A nanobody against a bacterial DUF4143 domain

The site on this bacterial DUF4143 domain-containing protein is chemically mixed. Strands carrying aromatic and aliphatic side chains lie beside a hydrophobic stretch of helix, with polar and charged groups in the loops around them. A binder has to cover the greasy surface while offering partners to any polar groups it takes out of water. All structures and binding changes here come from a computer model that rates predicted interfaces, and none is measured.

Target sequence: MGGAFFEGWVVGETVKAFASLGRKADIYYWRSHDGLEVDLLIQIGTKIHPVEIKLTATPTPHHLKPLNSFRKLAGKDAAEKGLLVCRVKEMKPLPENNLALPWHEFPKWLRGELEKA

Starting nanobody (VHH): QVQLVESGGGLVQPGGSLRLSCAASGSDFSSTAMGWYRQAPGKQRELVAHIFIGSITDYADSVKGRFTISRDNAKNTVYLQMNSLKPEDTAVYYCNEGPGVYRYNGDGFTGGGDSWGQGTQVTVSS

Predicted starting complex, target first:
Amino acid sequence: MGGAFFEGWVVGETVKAFASLGRKADIYYWRSHDGLEVDLLIQIGTKIHPVEIKLTATPTPHHLKPLNSFRKLAGKDAAEKGLLVCRVKEMKPLPENNLALPWHEFPKWLRGELEKA
Amino acid sequence: QVQLVESGGGLVQPGGSLRLSCAASGSDFSSTAMGWYRQAPGKQRELVAHIFIGSITDYADSVKGRFTISRDNAKNTVYLQMNSLKPEDTAVYYCNEGPGVYRYNGDGFTGGGDSWGQGTQVTVSS
């Protein structure tokens, strides 16, 4: 599974989840002026969830830097957790209030967040 | 296409203030990331500030703490409040869609426009 397909799948699942609620997807990607890039931003209610999407089973601090930078920039508009969608086997906490999420669990996670909003 | 008209420039002494306005027409302004850029003679155009999704802002280091970007969706207008102006701030100021934020439109992600207005001149001189 290539990286572009993986990202496309996450975007596709996001669009489907919003559509099931009769809504257009409020999603973006972000690239800062100093070159940091967040793969996907999802607006759910009043909060913006930064999401990094990586084909790795082994998260590193480098993977978290874009999430941390976005949440600092966005302040109160940011969700409390940054999300790393990747190949870990089970959901687990990561440093600085981030969360590793197995890619196949992403649709369930997203639906849960949309229902809370 | 969005039509953008910058105004509010002028001649001001160092330490002074100006408020620039960018009037937009032809689009839903509330869904667009907008930015202020500047270009001094012989230099490349540079991002000064941008505003995204209501209140998310980012500033160039050289203006942080002195400039404030804001928007009024009811008037389709973006503002740049410039305080504590320095001679180094002398430039033509432009507004445009903000770089680095791309909104999904159903087919893909789209961002900044290619069309630039005439801008508004800011001159900071004793």

Numbering runs sequentially along each chain and follows no antibody scheme. Target residues are labelled as such, and all others belong to the binder. Each candidate is made from, and compared with, the best design so far, called the working design.

The starting nanobody uses two loops. In CDR2, Phe52 touches target Leu41, Ile53 meets target Tyr28 and Ile48, Ile56 lies against target Phe70, Leu73, Ala74 and Asp77, and Asp58 hydrogen bonds to target His33. CDR3 runs along the target segment from Ile27 to Arg31, making backbone hydrogen bonds through Gly100, Tyr102 and Tyr104 and side-chain contacts through residues including Arg103 and Phe109.

The first candidate, Tyr102Ser in CDR3, scores level with the starting design. The tyrosine both rests against target Tyr29 and forms a backbone hydrogen bond with it. Serine gives up the ring contact but keeps the bond, and Val101 picks up a contact with target Trp30. The ring appears dispensable, and the swap is not kept.

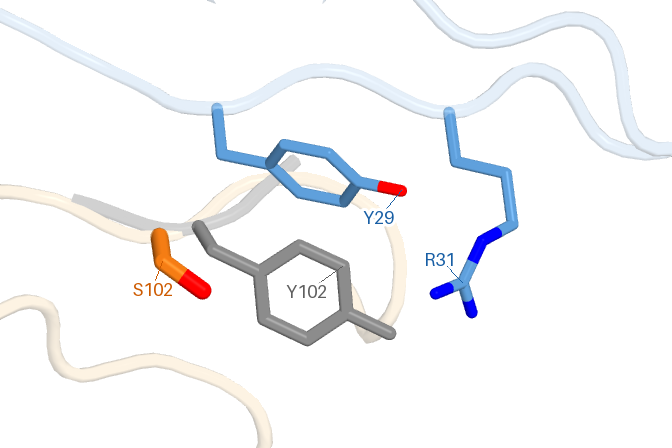
Tyr102Ser beside target Tyr29 and Arg31, with the old side chain in gray, the new one in orange and target residues in blue. Each close-up shows one of several predicted models, with close polar atoms joined by dashes; the text follows the consensus of the predictions, so the two can differ.

Asp58His in CDR2 together with Gly100Lys in CDR3 is disfavored by the calculation. Asp58 had hydrogen bonded to target His33, and Gly100 to the backbone of target Arg31. The model cannot place this candidate reliably, so its new contacts are unknown. Removing a carboxylate from beside a histidine could be costly, as could bringing a lysine near an arginine, but the two cannot be separated.

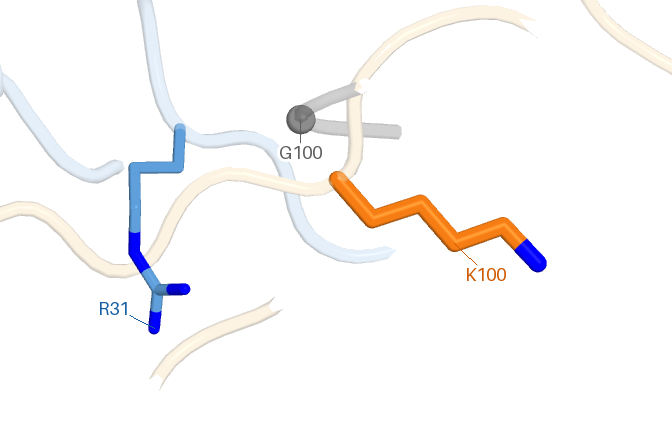
Gly100Lys near target Arg31, with the variant laid onto the earlier design's pose.

Combining Phe52His in CDR2 with Tyr102Leu gives a poorer predicted binder. The original residues lie against target Leu41 and Tyr29 respectively, and no dependable pose emerges for their replacements. Since position 102 has already tolerated losing its ring, suspicion leans toward the polar histidine facing a leucine, though leucine at 102 is not tested alone.

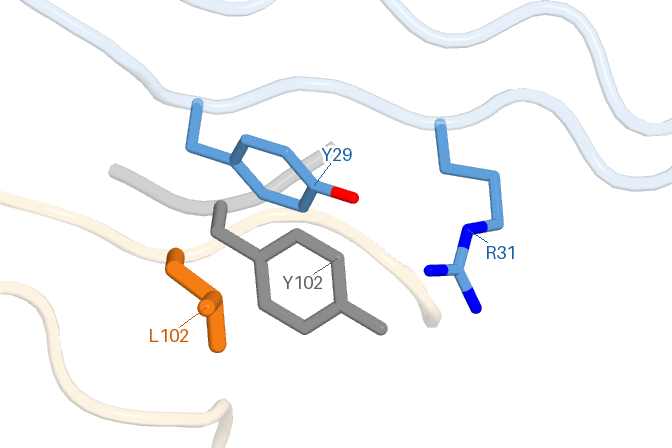
Tyr102Leu with target Tyr29 and Arg31.

With Tyr102Lys, the modelled interface improves. Where tyrosine had a ring contact and a backbone bond with target Tyr29, lysine only brushes target Ile27, Tyr28 and Tyr29. These lighter contacts do not explain the gain. The candidate becomes the working design, and in its model Gly100 and Val101 merely graze target Tyr29, while Asp58 and the backbone of Tyr59 hydrogen bond to target His33.

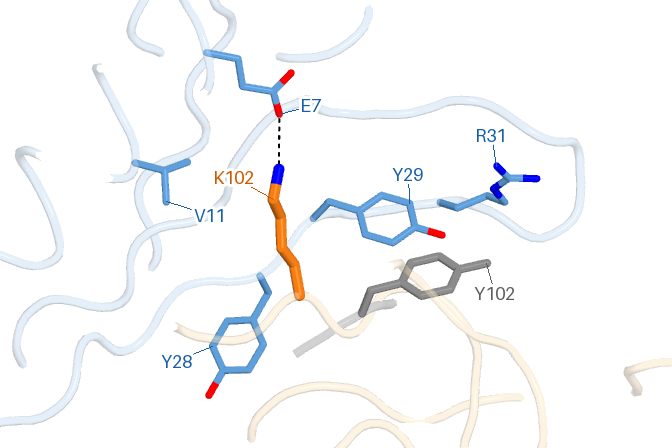
Tyr102Lys among target Glu7, Val11, Tyr28, Tyr29 and Arg31.

Asp58Thr paired with Gly100Tyr scores about the same as the working design. Threonine gives up the aspartate's hydrogen bonds to target His33 and touches target Leu73 instead, and the bond from Tyr59 also disappears. Meanwhile, Tyr100 forms a backbone bond with target Arg31 and lies across target Arg31, Ser32 and His33. A gain in one loop may offset a loss in the other. Neither swap is carried forward.

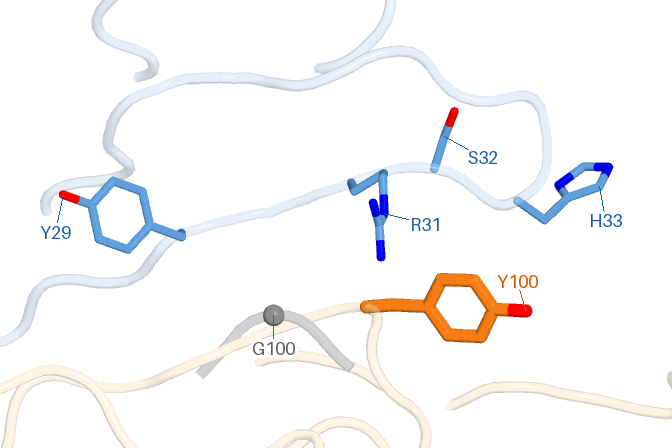
Gly100Tyr with target Tyr29, Arg31, Ser32 and His33.

Arg103Tyr in CDR3 makes no appreciable difference in silico and is set aside. Both side chains rest on target Tyr28. A flat guanidinium group and an aromatic ring can each cover a tyrosine, which suggests that this contact does not depend on positive charge.

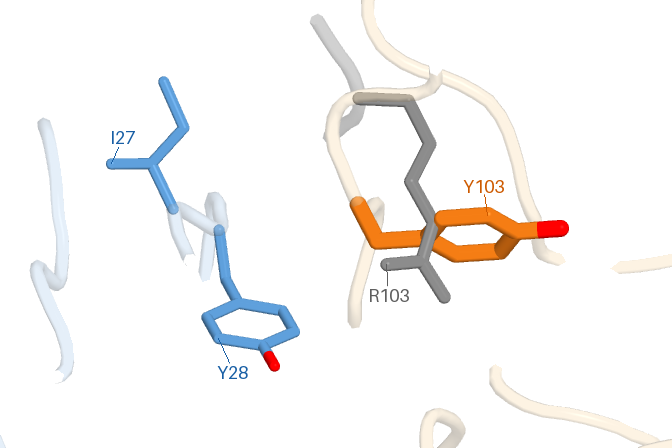
Arg103Tyr next to target Ile27 and Tyr28.

The calculation is similarly indifferent to Gly100Met. In place of glycine's faint contact with target Tyr29, methionine makes a backbone bond with target Arg31 and reaches target Ser32 and His33. Position 100 evidently has room for a large neutral side chain, but the added contacts bring no predicted benefit, and glycine stays.

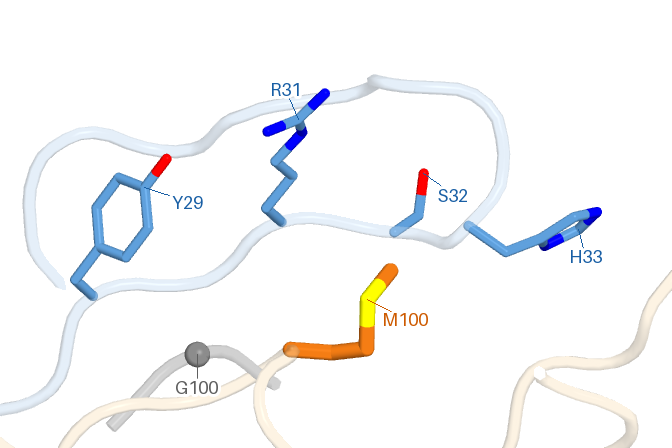
Gly100Met with target Tyr29, Arg31, Ser32 and His33.

Ile56Val in CDR2 underperforms in silico. Isoleucine sits against target Phe70, Leu73 and Ala74 in the helix, as well as target Asp77, whereas the valine candidate has no trustworthy pose. Valine keeps the branching but is one carbon shorter, so a reasonable inference is that this hydrophobic patch needs the full reach of isoleucine.

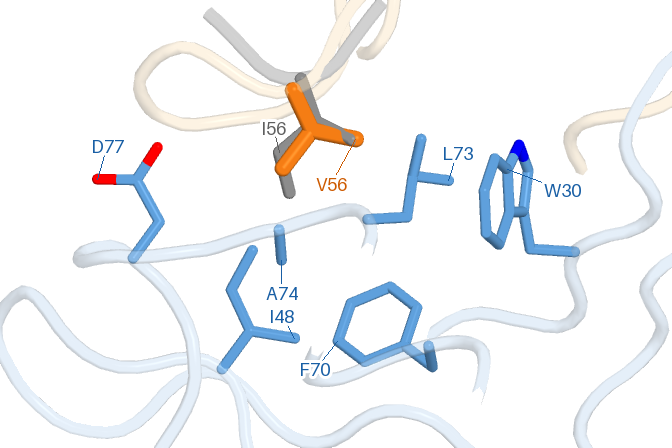
Ile56Val with target Trp30, Ile48, Phe70, Leu73, Ala74 and Asp77.

When Asp58Leu is combined with Phe109Met in CDR3, the modelled interface deteriorates sharply. Leucine's side chain cannot reproduce the hydrogen bonds from Asp58 to target His33, and methionine replaces the ring that lay on target Tyr29 with a flexible chain. The resulting pose is too uncertain to interpret, and either change or both could be responsible.

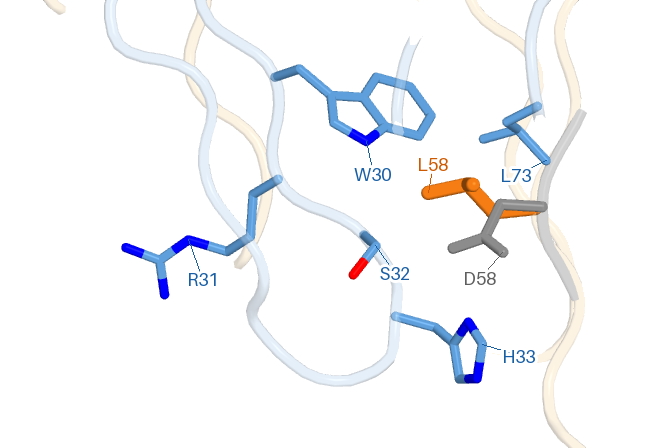
Asp58Leu laid onto the earlier design's pose, near target Trp30, Arg31, Ser32, His33 and Leu73.

The CDR2 pair Ile53Val and Ile56Leu scores below the working design. Ile53 had contacted target Tyr28 and Ile48, and Ile56 the target's helical patch, but the model finds no convincing placement for the new pair. Both swaps preserve hydrophobicity while changing length or branching. Together with Ile56Val, this suggests that shape matters in this loop, although neither swap can be blamed individually.

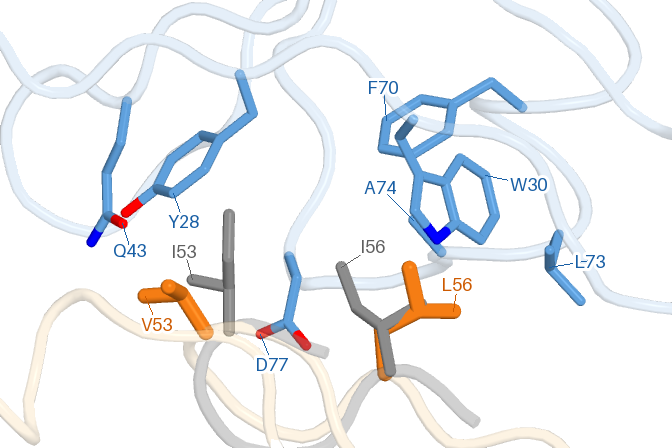
Ile53Val and Ile56Leu with target Tyr28, Trp30, Gln43, Phe70, Leu73, Ala74 and Asp77.

A candidate carrying Asp58Gln and, in CDR3, Val101Met is a poorer predicted binder. Glutamine can hydrogen bond, but it is longer than aspartate and uncharged, so it may not reproduce the bonds to target His33. Methionine adds bulk where valine only skimmed target Tyr29. Without a reliable pose, the cause remains open.

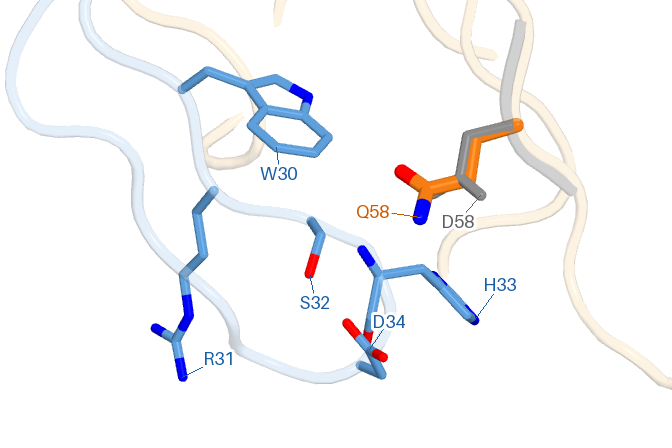
Asp58Gln near target Trp30, Arg31, Ser32, His33 and Asp34.

Asp58Ser with Arg103Gly is strongly disfavored by the calculation, and its binding geometry is unresolved. Serine shortens the residue that bonds to target His33, while glycine removes the side chain covering target Tyr28 and may loosen CDR3. Position 103 accepted tyrosine, so it may need bulk more than charge, but the accompanying swap keeps that tentative.

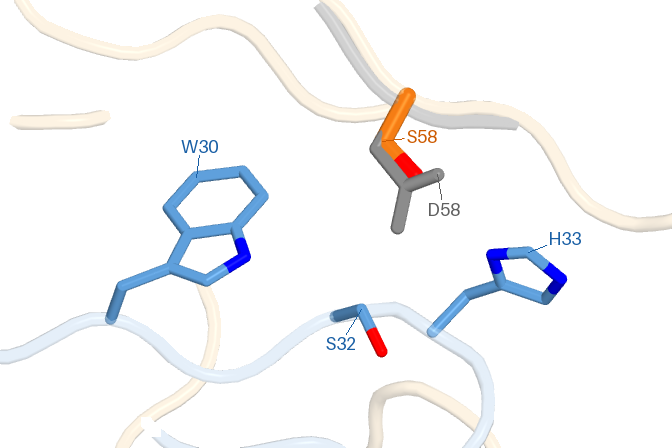
Asp58Ser laid onto the earlier design's pose, beside target Trp30, Ser32 and His33.

Ser55Glu and Asp58Gly, both in CDR2, together underperform the working design in silico. Ser55 lies just within reach of target Asp77, so glutamate there could bring like charges together. Glycine at 58 leaves no side chain to engage target His33. Both explanations are conjectural, because the model does not settle on a pose.

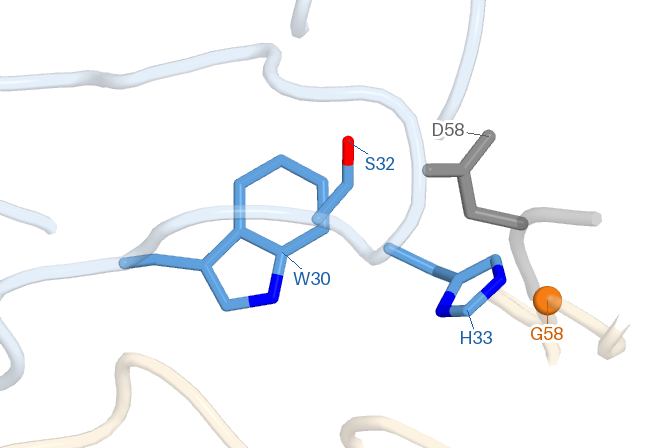
Asp58Gly with target Trp30, Ser32 and His33.

Tyr59Leu in CDR2 scores on a par with the working design and is not adopted. Both residues hydrogen bond to target His33 through their own backbone. A main-chain bond can survive a change of side chain, which probably explains the tolerance.

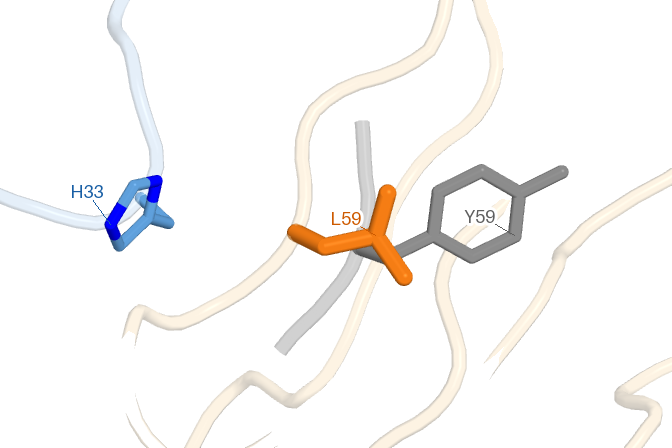
Tyr59Leu beside target His33.

Gly54Arg in CDR2 combined with Phe109Trp gives a far better predicted binder. Gly54 had no consistent contact with the target. Arginine forms a salt bridge with target Asp77, hydrogen bonds to target Gln43 and the backbone of target Gly45 and Thr46, and lies against target Thr46 and Asp77. Its long chain and multiple donors suit this cluster of acceptors.

In the same candidate, the larger ring of Trp109 extends the phenylalanine's contact with target Tyr29 to target Ile27, Tyr28 and Leu40, and Lys102 also settles against target Tyr29. Both swaps add plausible interactions, and their shares of the gain are unknown. Both enter the working design.

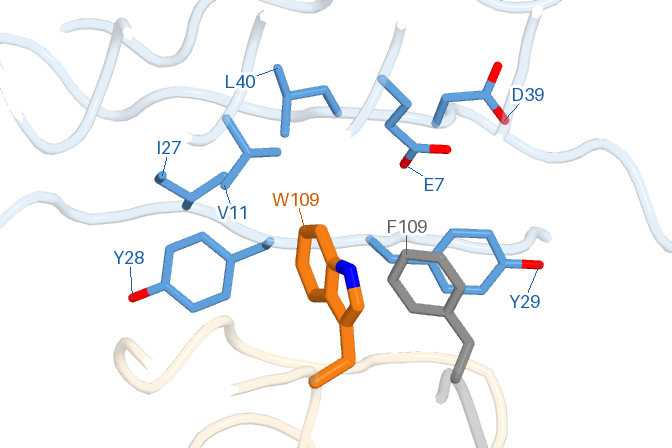
Phe109Trp with target Glu7, Val11, Ile27, Tyr28, Tyr29, Asp39 and Leu40, the old binder laid onto the new pose.

Phe52Leu scores far below this new working design. Phenylalanine now reaches target Tyr28, Trp30, Leu41 and Phe70, while leucine retains only target Trp30. A new contact between Arg54 and target Ile48 does not make up the difference. The pocket seems to need a broad, nonpolar ring, a reading that also fits the earlier loss with the candidate containing His52.

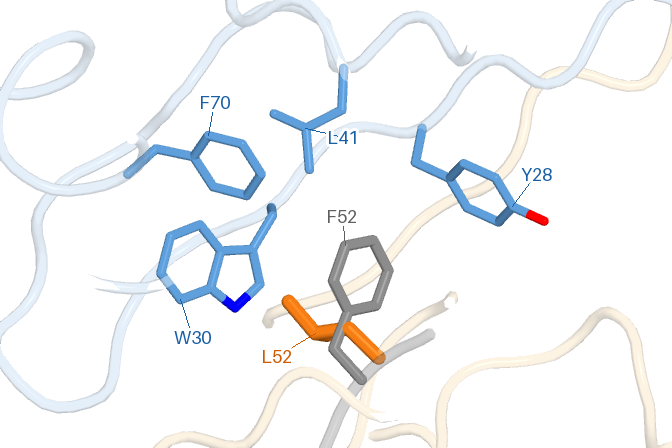
Phe52Leu among target Tyr28, Trp30, Leu41 and Phe70.

With His50Glu in CDR2, the modelled interface deteriorates greatly. Histidine only lightly touches target Trp30 and Arg31, and glutamate makes no stable contact despite the nearby arginine. Framework Leu47 loses target His33 and Phe52 loses target Phe70, although Val101 gains target Tyr28. His50 may help position its neighbours, or a carboxylate may be costly to bury here.

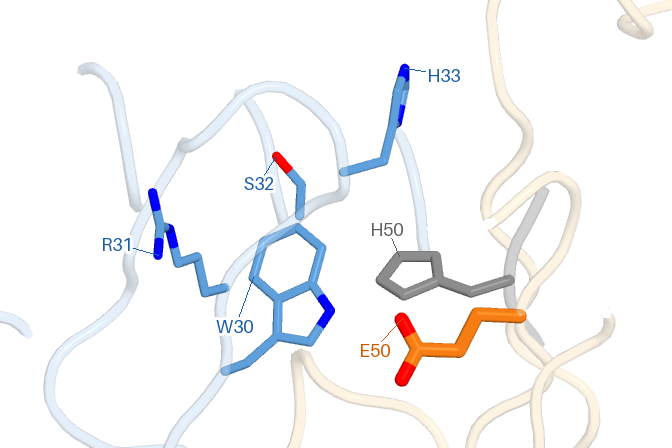
His50Glu near target Trp30, Arg31, Ser32 and His33.

The candidate with Ser55Gly and Val101Ala outperforms the working design in silico, and both swaps are kept. Position 55 has no consistent target contact before or after, and alanine loses the valine's contact with target Trp30. Pro99 gains target Arg31, but Phe52 loses target Phe70, and the backbone bonds from Gly100 to target Arg31 and from Lys102 to target Tyr29 disappear. The contacts do not account for the improvement. Smaller residues might let the loops settle more easily, but neither swap is tested alone.

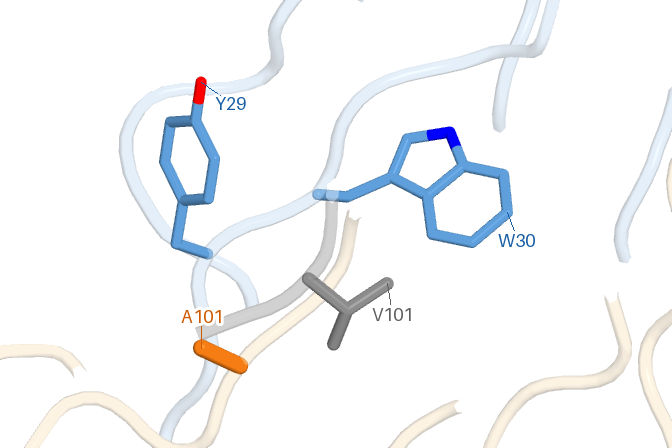
Val101Ala with target Tyr29 and Trp30.

This candidate is the best design overall. It carries Gly54Arg, Ser55Gly, Val101Ala, Tyr102Lys and Phe109Trp, scores far above the starting nanobody, and has a confidently predicted interface.

Final sequence: QVQLVESGGGLVQPGGSLRLSCAASGSDFSSTAMGWYRQAPGKQRELVAHIFIRGITDYADSVKGRFTISRDNAKNTVYLQMNSLKPEDTAVYYCNEGPGAKRYNGDGWTGGGDSWGQGTQVTVSS

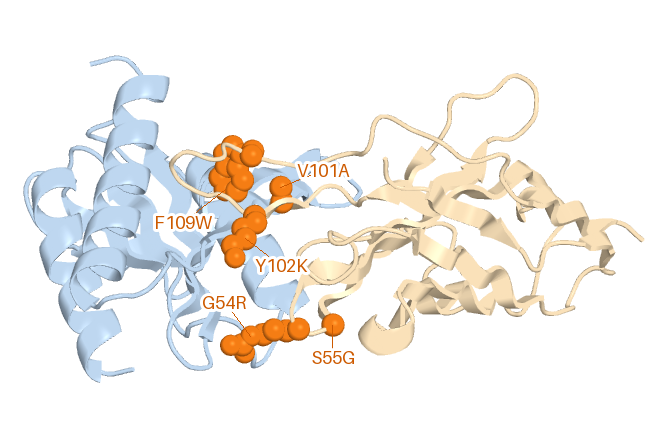
The final complex, with the target in pale blue, the binder in pale orange and side chains that differ from the start as orange spheres.

For this target, the predictions favor an interface carried mainly by CDR2, with a closely fitted hydrophobic centre. That means phenylalanine at 52 against target Tyr28, Trp30 and Leu41, isoleucine at 53 against target Tyr28 and Ile48, and isoleucine at 56 against target Leu73 and Ala74, with His50 retained beside target Trp30. At the polar edges they favor arginine at 54 for target Asp77 and the acceptors around it, and aspartate at 58 for target His33. In CDR3 they favor tryptophan at 109 over target Tyr28 and Tyr29, lysine at 102 and a small residue at 101, the last in combination with glycine at 55. The evidence for positions 53, 54, 55, 58, 101 and 109 comes only from paired swaps.

The clearest changes to avoid are leucine at 52, valine at 56 and glutamate at 50. Replacing Asp58 also looks risky, since every candidate that does so scores lower except the one pairing Thr58 with Tyr100. Leucine at 59, methionine at 100 and tyrosine at 103 are tolerated, but offer no predicted gain.